The target was a bacterial DUF309 domain-containing protein.

Target sequence: MSVQPPFDPAAAHRWFSGDFFNRVWEYLEKNDRSCEDSEKMLSLAHASLAHWRLREDATPQNFSIGYWQVSRVYAVLGMAELAHRYGVLSLHAAENEPPFYRAYAHEAIARAAQVGGDDATRMEHLEKARALLDEIEDDEERALLEPDLSELAS

Starting binder sequence: MDKFFDSVVNLIFRKTKFKSKQEVFDKVLSIFEKAYENGSDDLDDDLFSLIDYDDDNNMFLFFLLYKAYKRYKKEKEKK

The two are predicted to dock like this:
């Protein structure tokens, strides 16, 4: 008989996948992030992703967003190759999802390229994200995505 | 008013059971004002209260609310 934890592991995965994901944003948007803040941010993003992987009900949208967050974390930490890797994983997860998610996956790849000084890749994926932006029917979603793409244009 | 902020409020209203956009607007502003006055970059507890059910449906909303708060802070600094 296997040892049972004093809690429901499935409920814990459901809780912490979202909870840790949501806690990353405080650090990501923080001015003057300390080294300790950076390690917390990285830990939370990966822990969230691990919980998503252990949920039986996780969806492609969950992974698209989770990989995108990890990509963004690596980008703000200046780690272009890792940011790119997770941007690509986000894009693969978003393959059959609405254009909003696919556009943000391309944004992640473009942002990783910007960190790495790869202007050709940045512009290629920025163009793809803009084409998908035009396919987004929801005016609010377009308004939310557009500023992020504008940051990448120069 | 900032179009980005209005878009976030509209999205929250569509994804939640609040009775009006004005109620969402007022709650978000209250959260931002409280955090700003306290010199805090941590909105988590208040945002968990604002979006108080389903942990999956609202993953993107925290991202958007933190971006809106960053814009709110910039606007307050100009004044």

All structures and binding effects described here were computed, and none was measured.

## Round 1

R14N/D44I was predicted to diminish binding. In the starting design, binder R14 formed salt bridges with target D138 and E140, while binder D44 paired with target R23 but lay near the like-charged E26. Both mutations removed a charge, but the mutant could not be placed reliably on the target, leaving the cause uncertain.

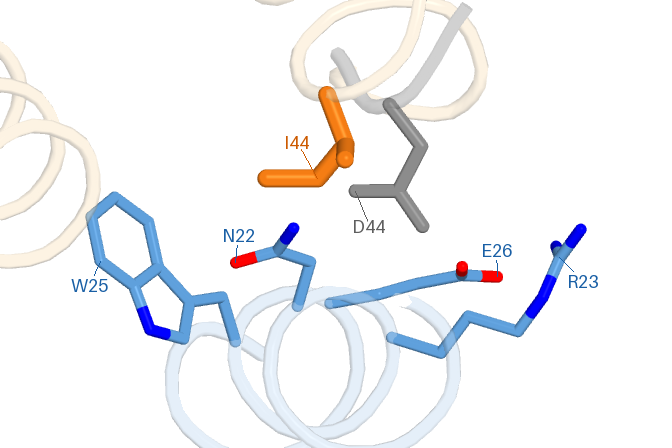
D44I beside target N22, R23, W25 and E26, with the old side chain gray, the new one orange and target residues blue. Here and below, any dashes link polar atoms that lie close in one sampled model; the text counts only contacts that most of the models share.

## Round 2

F4R/F48K also lowered predicted binding. Binder F4 had rested against target L144, and F48 had grazed target D19, N22 and R23. No dependable binding arrangement emerged, although a charged arginine would plausibly make a poor partner for the nonpolar L144.

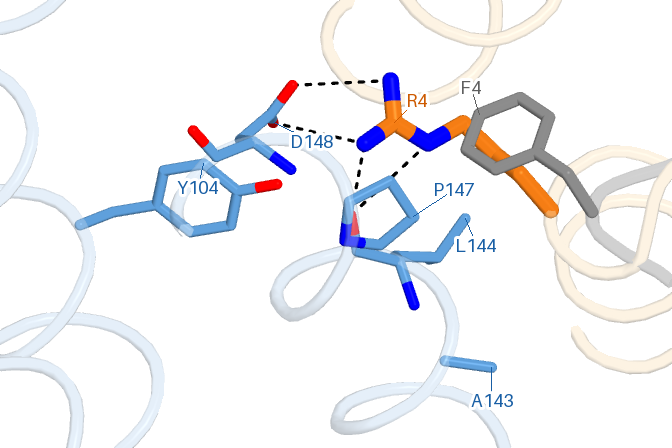
F4R near target A143, L144 and P147.

## Round 3

D54E/L64F was predicted to boost binding greatly and became the running best. In binder helix 4, L64 had contacted only target L144, whereas F64 also reached F100 and Y104, suggesting that the ring filled this hydrophobic patch better. Binder loop residue 54, previously without a steady partner, now lay against target W15. Either mutation could have contributed.

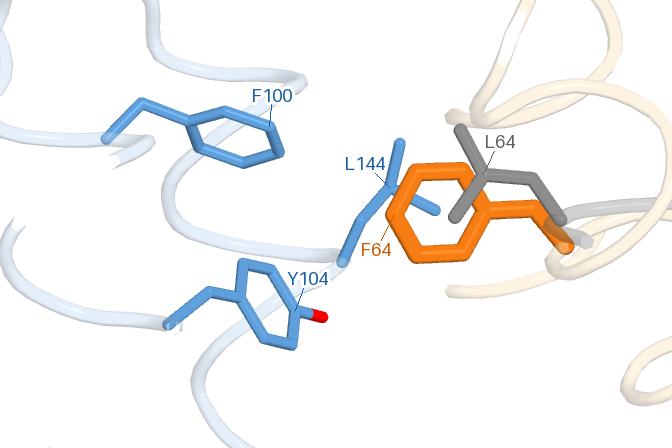
L64F with target F100, Y104 and L144.

## Round 4

Predicted binding diminished with N10S/F62I. The shorter S10 in binder helix 1 still touched target E140 but lacked the asparagine's hydrogen bond to it. Binder I62 preserved the phenylalanine's contacts with target N22 and W25, making the missing hydrogen bond the more evident possible cause.

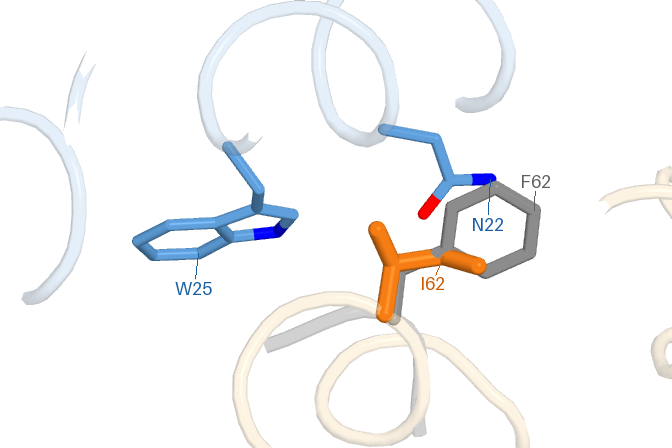
F62I beside target N22 and W25.

## Round 5

V8L/L11Q/F60Y was predicted to diminish binding sharply. Binder F60 had nestled among target I65, W68, F100, Y101 and Y104. Y60 hydrogen-bonded to target E141 but left I65, W68 and Y104, and the binder shifted, suggesting that a hydroxyl suited this hydrophobic site poorly. Binder positions 8 and 11 touched the target only lightly before and after.

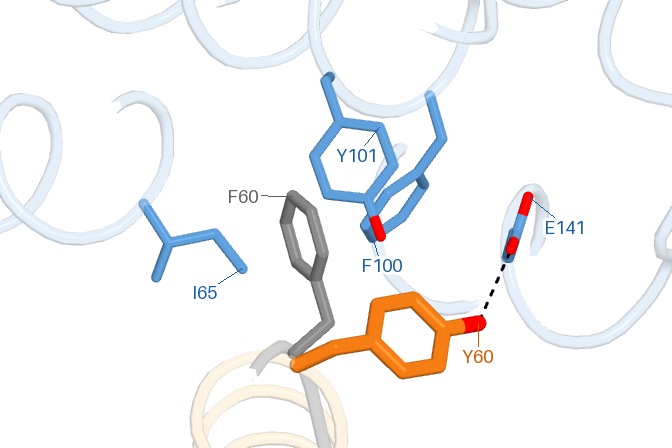
F60Y near target I65, F100, Y101 and E141, with the old binder superimposed on the new pose.

## Round 6

R14I/M59Q/F60L/R71S left predicted binding essentially unchanged and was not retained. Binder Q59 kept the methionine's contacts with target F21, W52 and I65 and added a hydrogen bond to N62. Binder L60 still met target I65, W68 and F100, but not Y101 or Y104. I14 lost the salt bridge to target D138, and S71 lost a faint contact with target P147. Gains and losses may have offset each other.

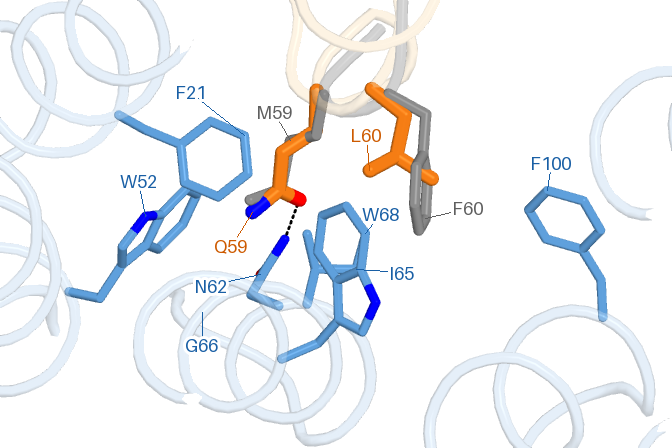
M59Q/F60L among target F21, W52, N62, I65, W68 and F100.

## Round 7

D56E/F62P had little effect on predicted binding, so the running best stood. In the binder loop, E56 preserved the aspartate's contact with target W52 and salt bridge with R55, and hydrogen-bonded to N62 through backbone, but approached the like-charged D57. Binder P62 kept target N22 and lost W25, suggesting that a ring was dispensable there.

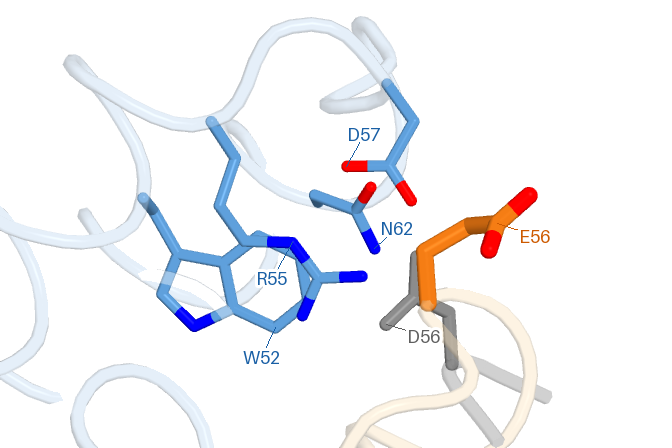
D56E with target W52, R55, D57 and N62.

## Round 8

A large drop in predicted binding followed S7Q/V8A/Y53F/R71P. Binder S7 had hydrogen-bonded to target E140, whereas the longer Q7 lay against A143, and binder N10 lost its bond to E140 too. Binder F53 kept target W15 but lost D19, while A8 and P71 gave up marginal contacts. A loosened hold by helix 1 was one plausible explanation.

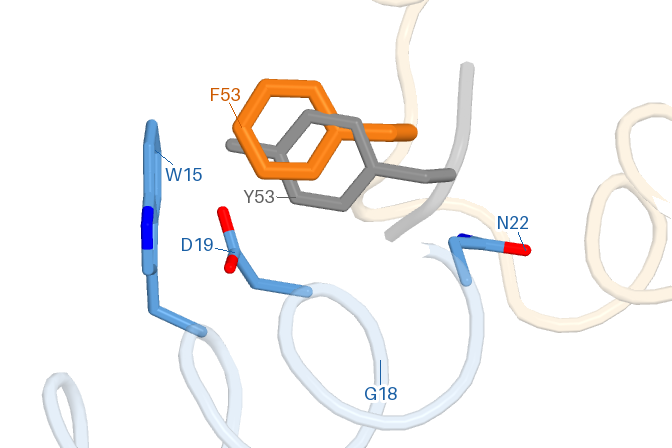
Y53F near target W15 and D19.

## Round 9

D56P/F63Y/K70L was predicted to boost binding and was carried forward. Binder Y63 stayed against target W25 and W68, and its hydroxyl allowed hydrogen bonds to R72 and D148. Binder P56 gave up the salt bridge with target R55 but contacted W52 and D57, with a backbone hydrogen bond to N62. Binder L70 replaced a salt bridge to target E29 with simple packing. The new hydrogen bonds or a stiffer loop may have outweighed the lost charge pairs.

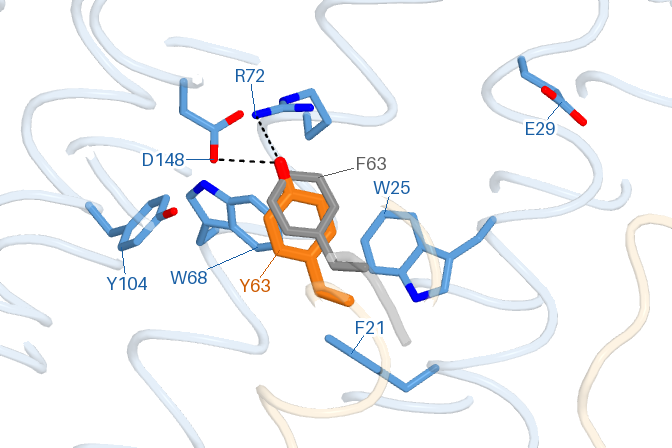
F63Y with target W25, W68, R72 and D148.

## Round 10

R14L/E54A/F60T/F62W severely diminished predicted binding. Binder L14 lost the salt bridge to target D138, and A54 lost one that E54 had made with target R14. The small, polar T60 retained only target F100, abandoning I65, W68 and Y104. Binder W62 added contacts with target G18 and F21, apparently too little to compensate.

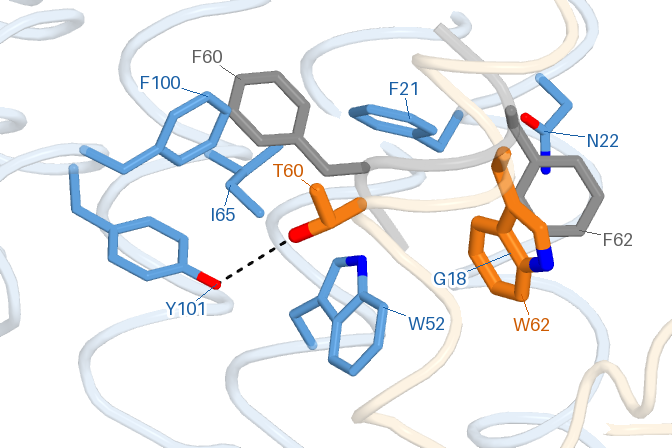
F60T/F62W near target G18, F21, N22, I65 and F100.

## Round 11

With L11K/F64L, predicted binding fell steeply. Returning binder position 64 to leucine removed its contacts with target F100 and Y104, mirroring round 3 and supporting a role for the ring. However, binder K11 also lost contact with target L144 while gaining a salt bridge to D138, so the effects could not be separated.

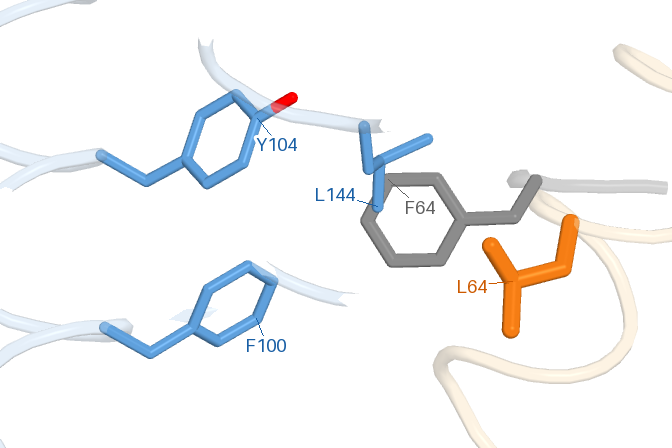
F64L with target F100, Y104 and L144.

## Round 12

R14M/E54A/M59I/F60Y was predicted to diminish binding substantially. Binder Y60 touched only target I65, again fitting the hydrophobic site less fully than phenylalanine. M14 and A54 forfeited salt bridges to target D138 and R14, respectively. Binder I59 largely preserved the methionine's packing, exchanging target N62 for G18.

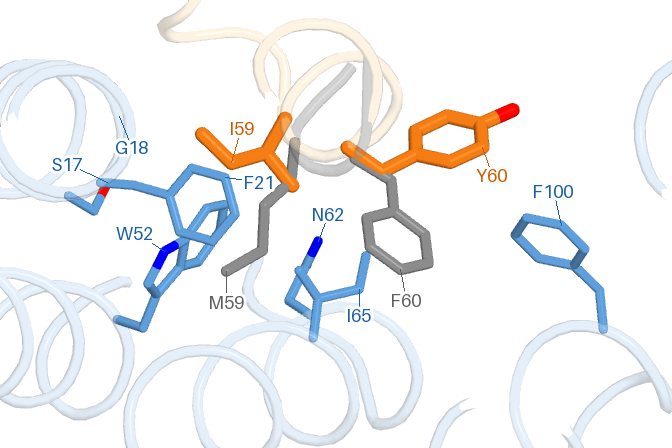
M59I/F60Y among target G18, F21, W52, I65 and F100.

## Round 13

D44I/Y53P boosted predicted binding and became the running best. In binder helix 3, D44 had by now only brushed target N22 and R23, whereas I44 packed against N22 and removed a negative charge near target E26. Binder P53 maintained contact with target W15, which neighboring E54 now also reached. Proline may have steadied the loop, although neither mutation was tested alone.

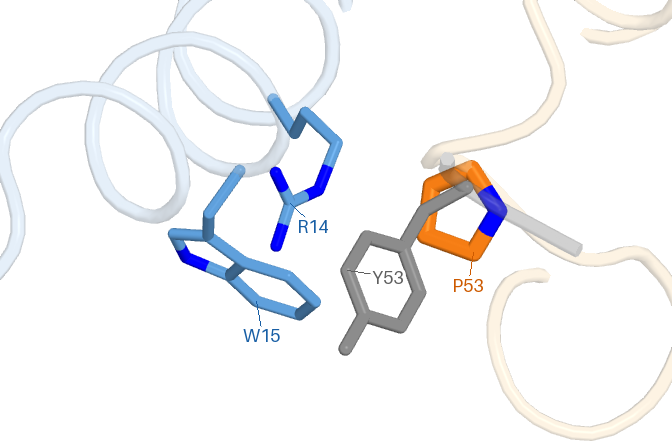
Y53P beside target R14 and W15.

## Round 14

N10S/M59L/K67R/L70P was predicted to diminish binding. As in round 4, binder S10 lacked the hydrogen bond to target E140. L59 lost contact with target N62, and P70 lost target E29 and may have distorted binder helix 4. Binder R67 kept the salt bridge to target D148 and added one to E151, without rescuing the combination.

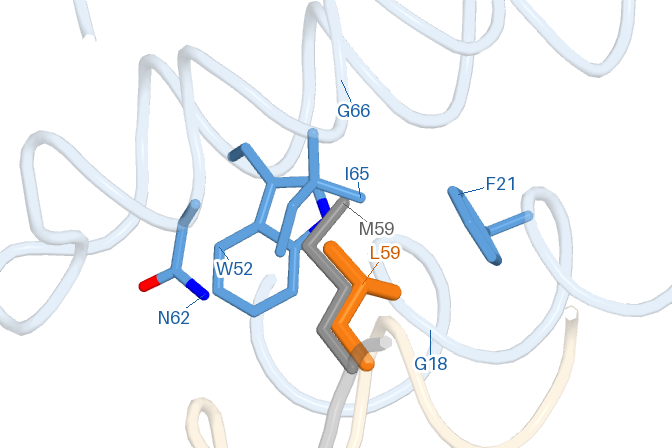
M59L near target F21, W52, N62 and I65.

## Round 15

E54D/Y63H caused a large loss of predicted binding. The shorter binder D54 no longer reached target W15 or formed a salt bridge with target R14. Binder H63 matched the tyrosine's contacts with target W25 and W68 and its hydrogen bond to D148. The contacts therefore pointed toward position 54, though a cost from the smaller ring remained possible.

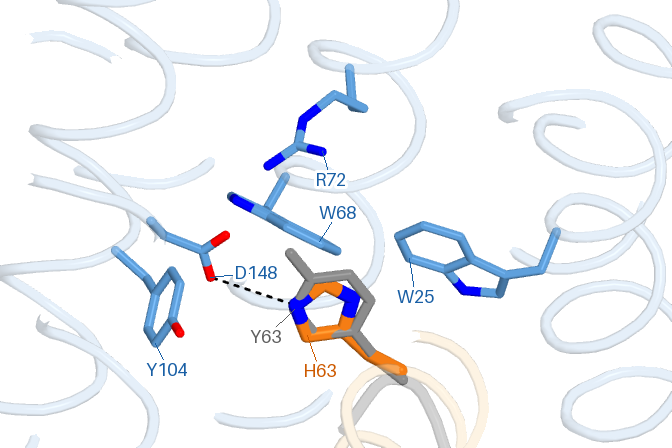
Y63H with target W25, W68 and D148.

## Round 16

F5L/F48Q/F62V/K79Q was predicted to boost binding and was kept. Binder F48 had lain against target W15, D19 and N22. Q48 gave up W15 but hydrogen-bonded to D19 and N22, so an amide may have suited this polar surface better. Binder V62 still contacted target N22, while positions 5 and 79 had no steady target partners before or after.

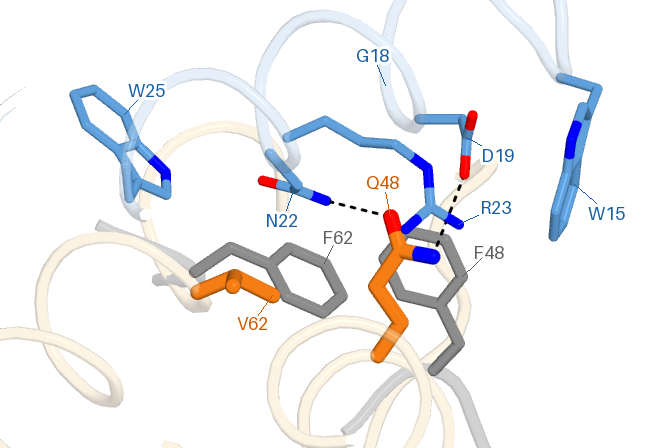
F48Q/F62V near target W15, D19 and N22.

## What the predictions favored

The round 16 design was the best overall, with a confidently modelled interface and much stronger predicted binding than the start. It carried F5L/D44I/F48Q/Y53P/D54E/D56P/F62V/F63Y/L64F/K70L/K79Q.

Final binder sequence: MDKFLDSVVNLIFRKTKFKSKQEVFDKVLSIFEKAYENGSDDLIDDLQSLIDPEDPNNMFLVYFLYKAYLRYKKEKEKQ

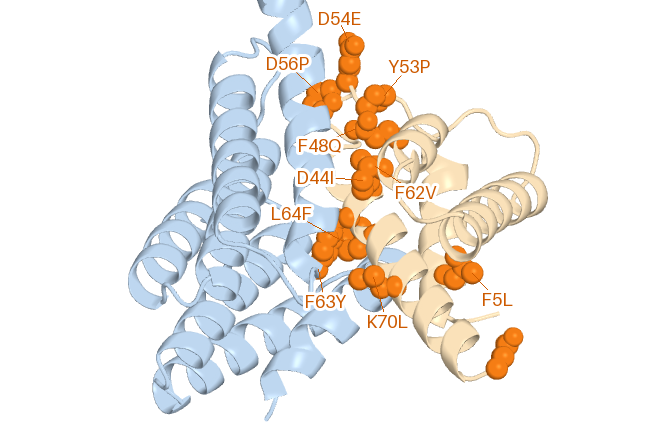
The final complex, with the target pale blue, the binder pale orange and side chains that differ from the start as orange spheres.

Because mutations came in groups, preferences at single positions remained inferences. The predictions favored a hydrophobic face on binder helix 4: M59 against target F21, W52 and I65, F60 against I65, W68, F100 and Y104, and F64 against F100, Y104 and L144. Binder Y63 combined packing on target W25 and W68 with a hydrogen bond to D148, while position 62 accepted small side chains.

Around this core, they favored binder S7 and N10 hydrogen-bonding to target E140, an amide at 48 for target D19 and N22, and a glutamate at 54 long enough to engage target R14 and W15. Prolines at binder 53 and 56 and nonpolar residues at 44 and 70 accompanied gains. The choices to avoid, seen only in designs with weaker predicted binding, included tyrosine or threonine at binder 60, a return to leucine at 64, serine at 10, and shortening the glutamate at 54.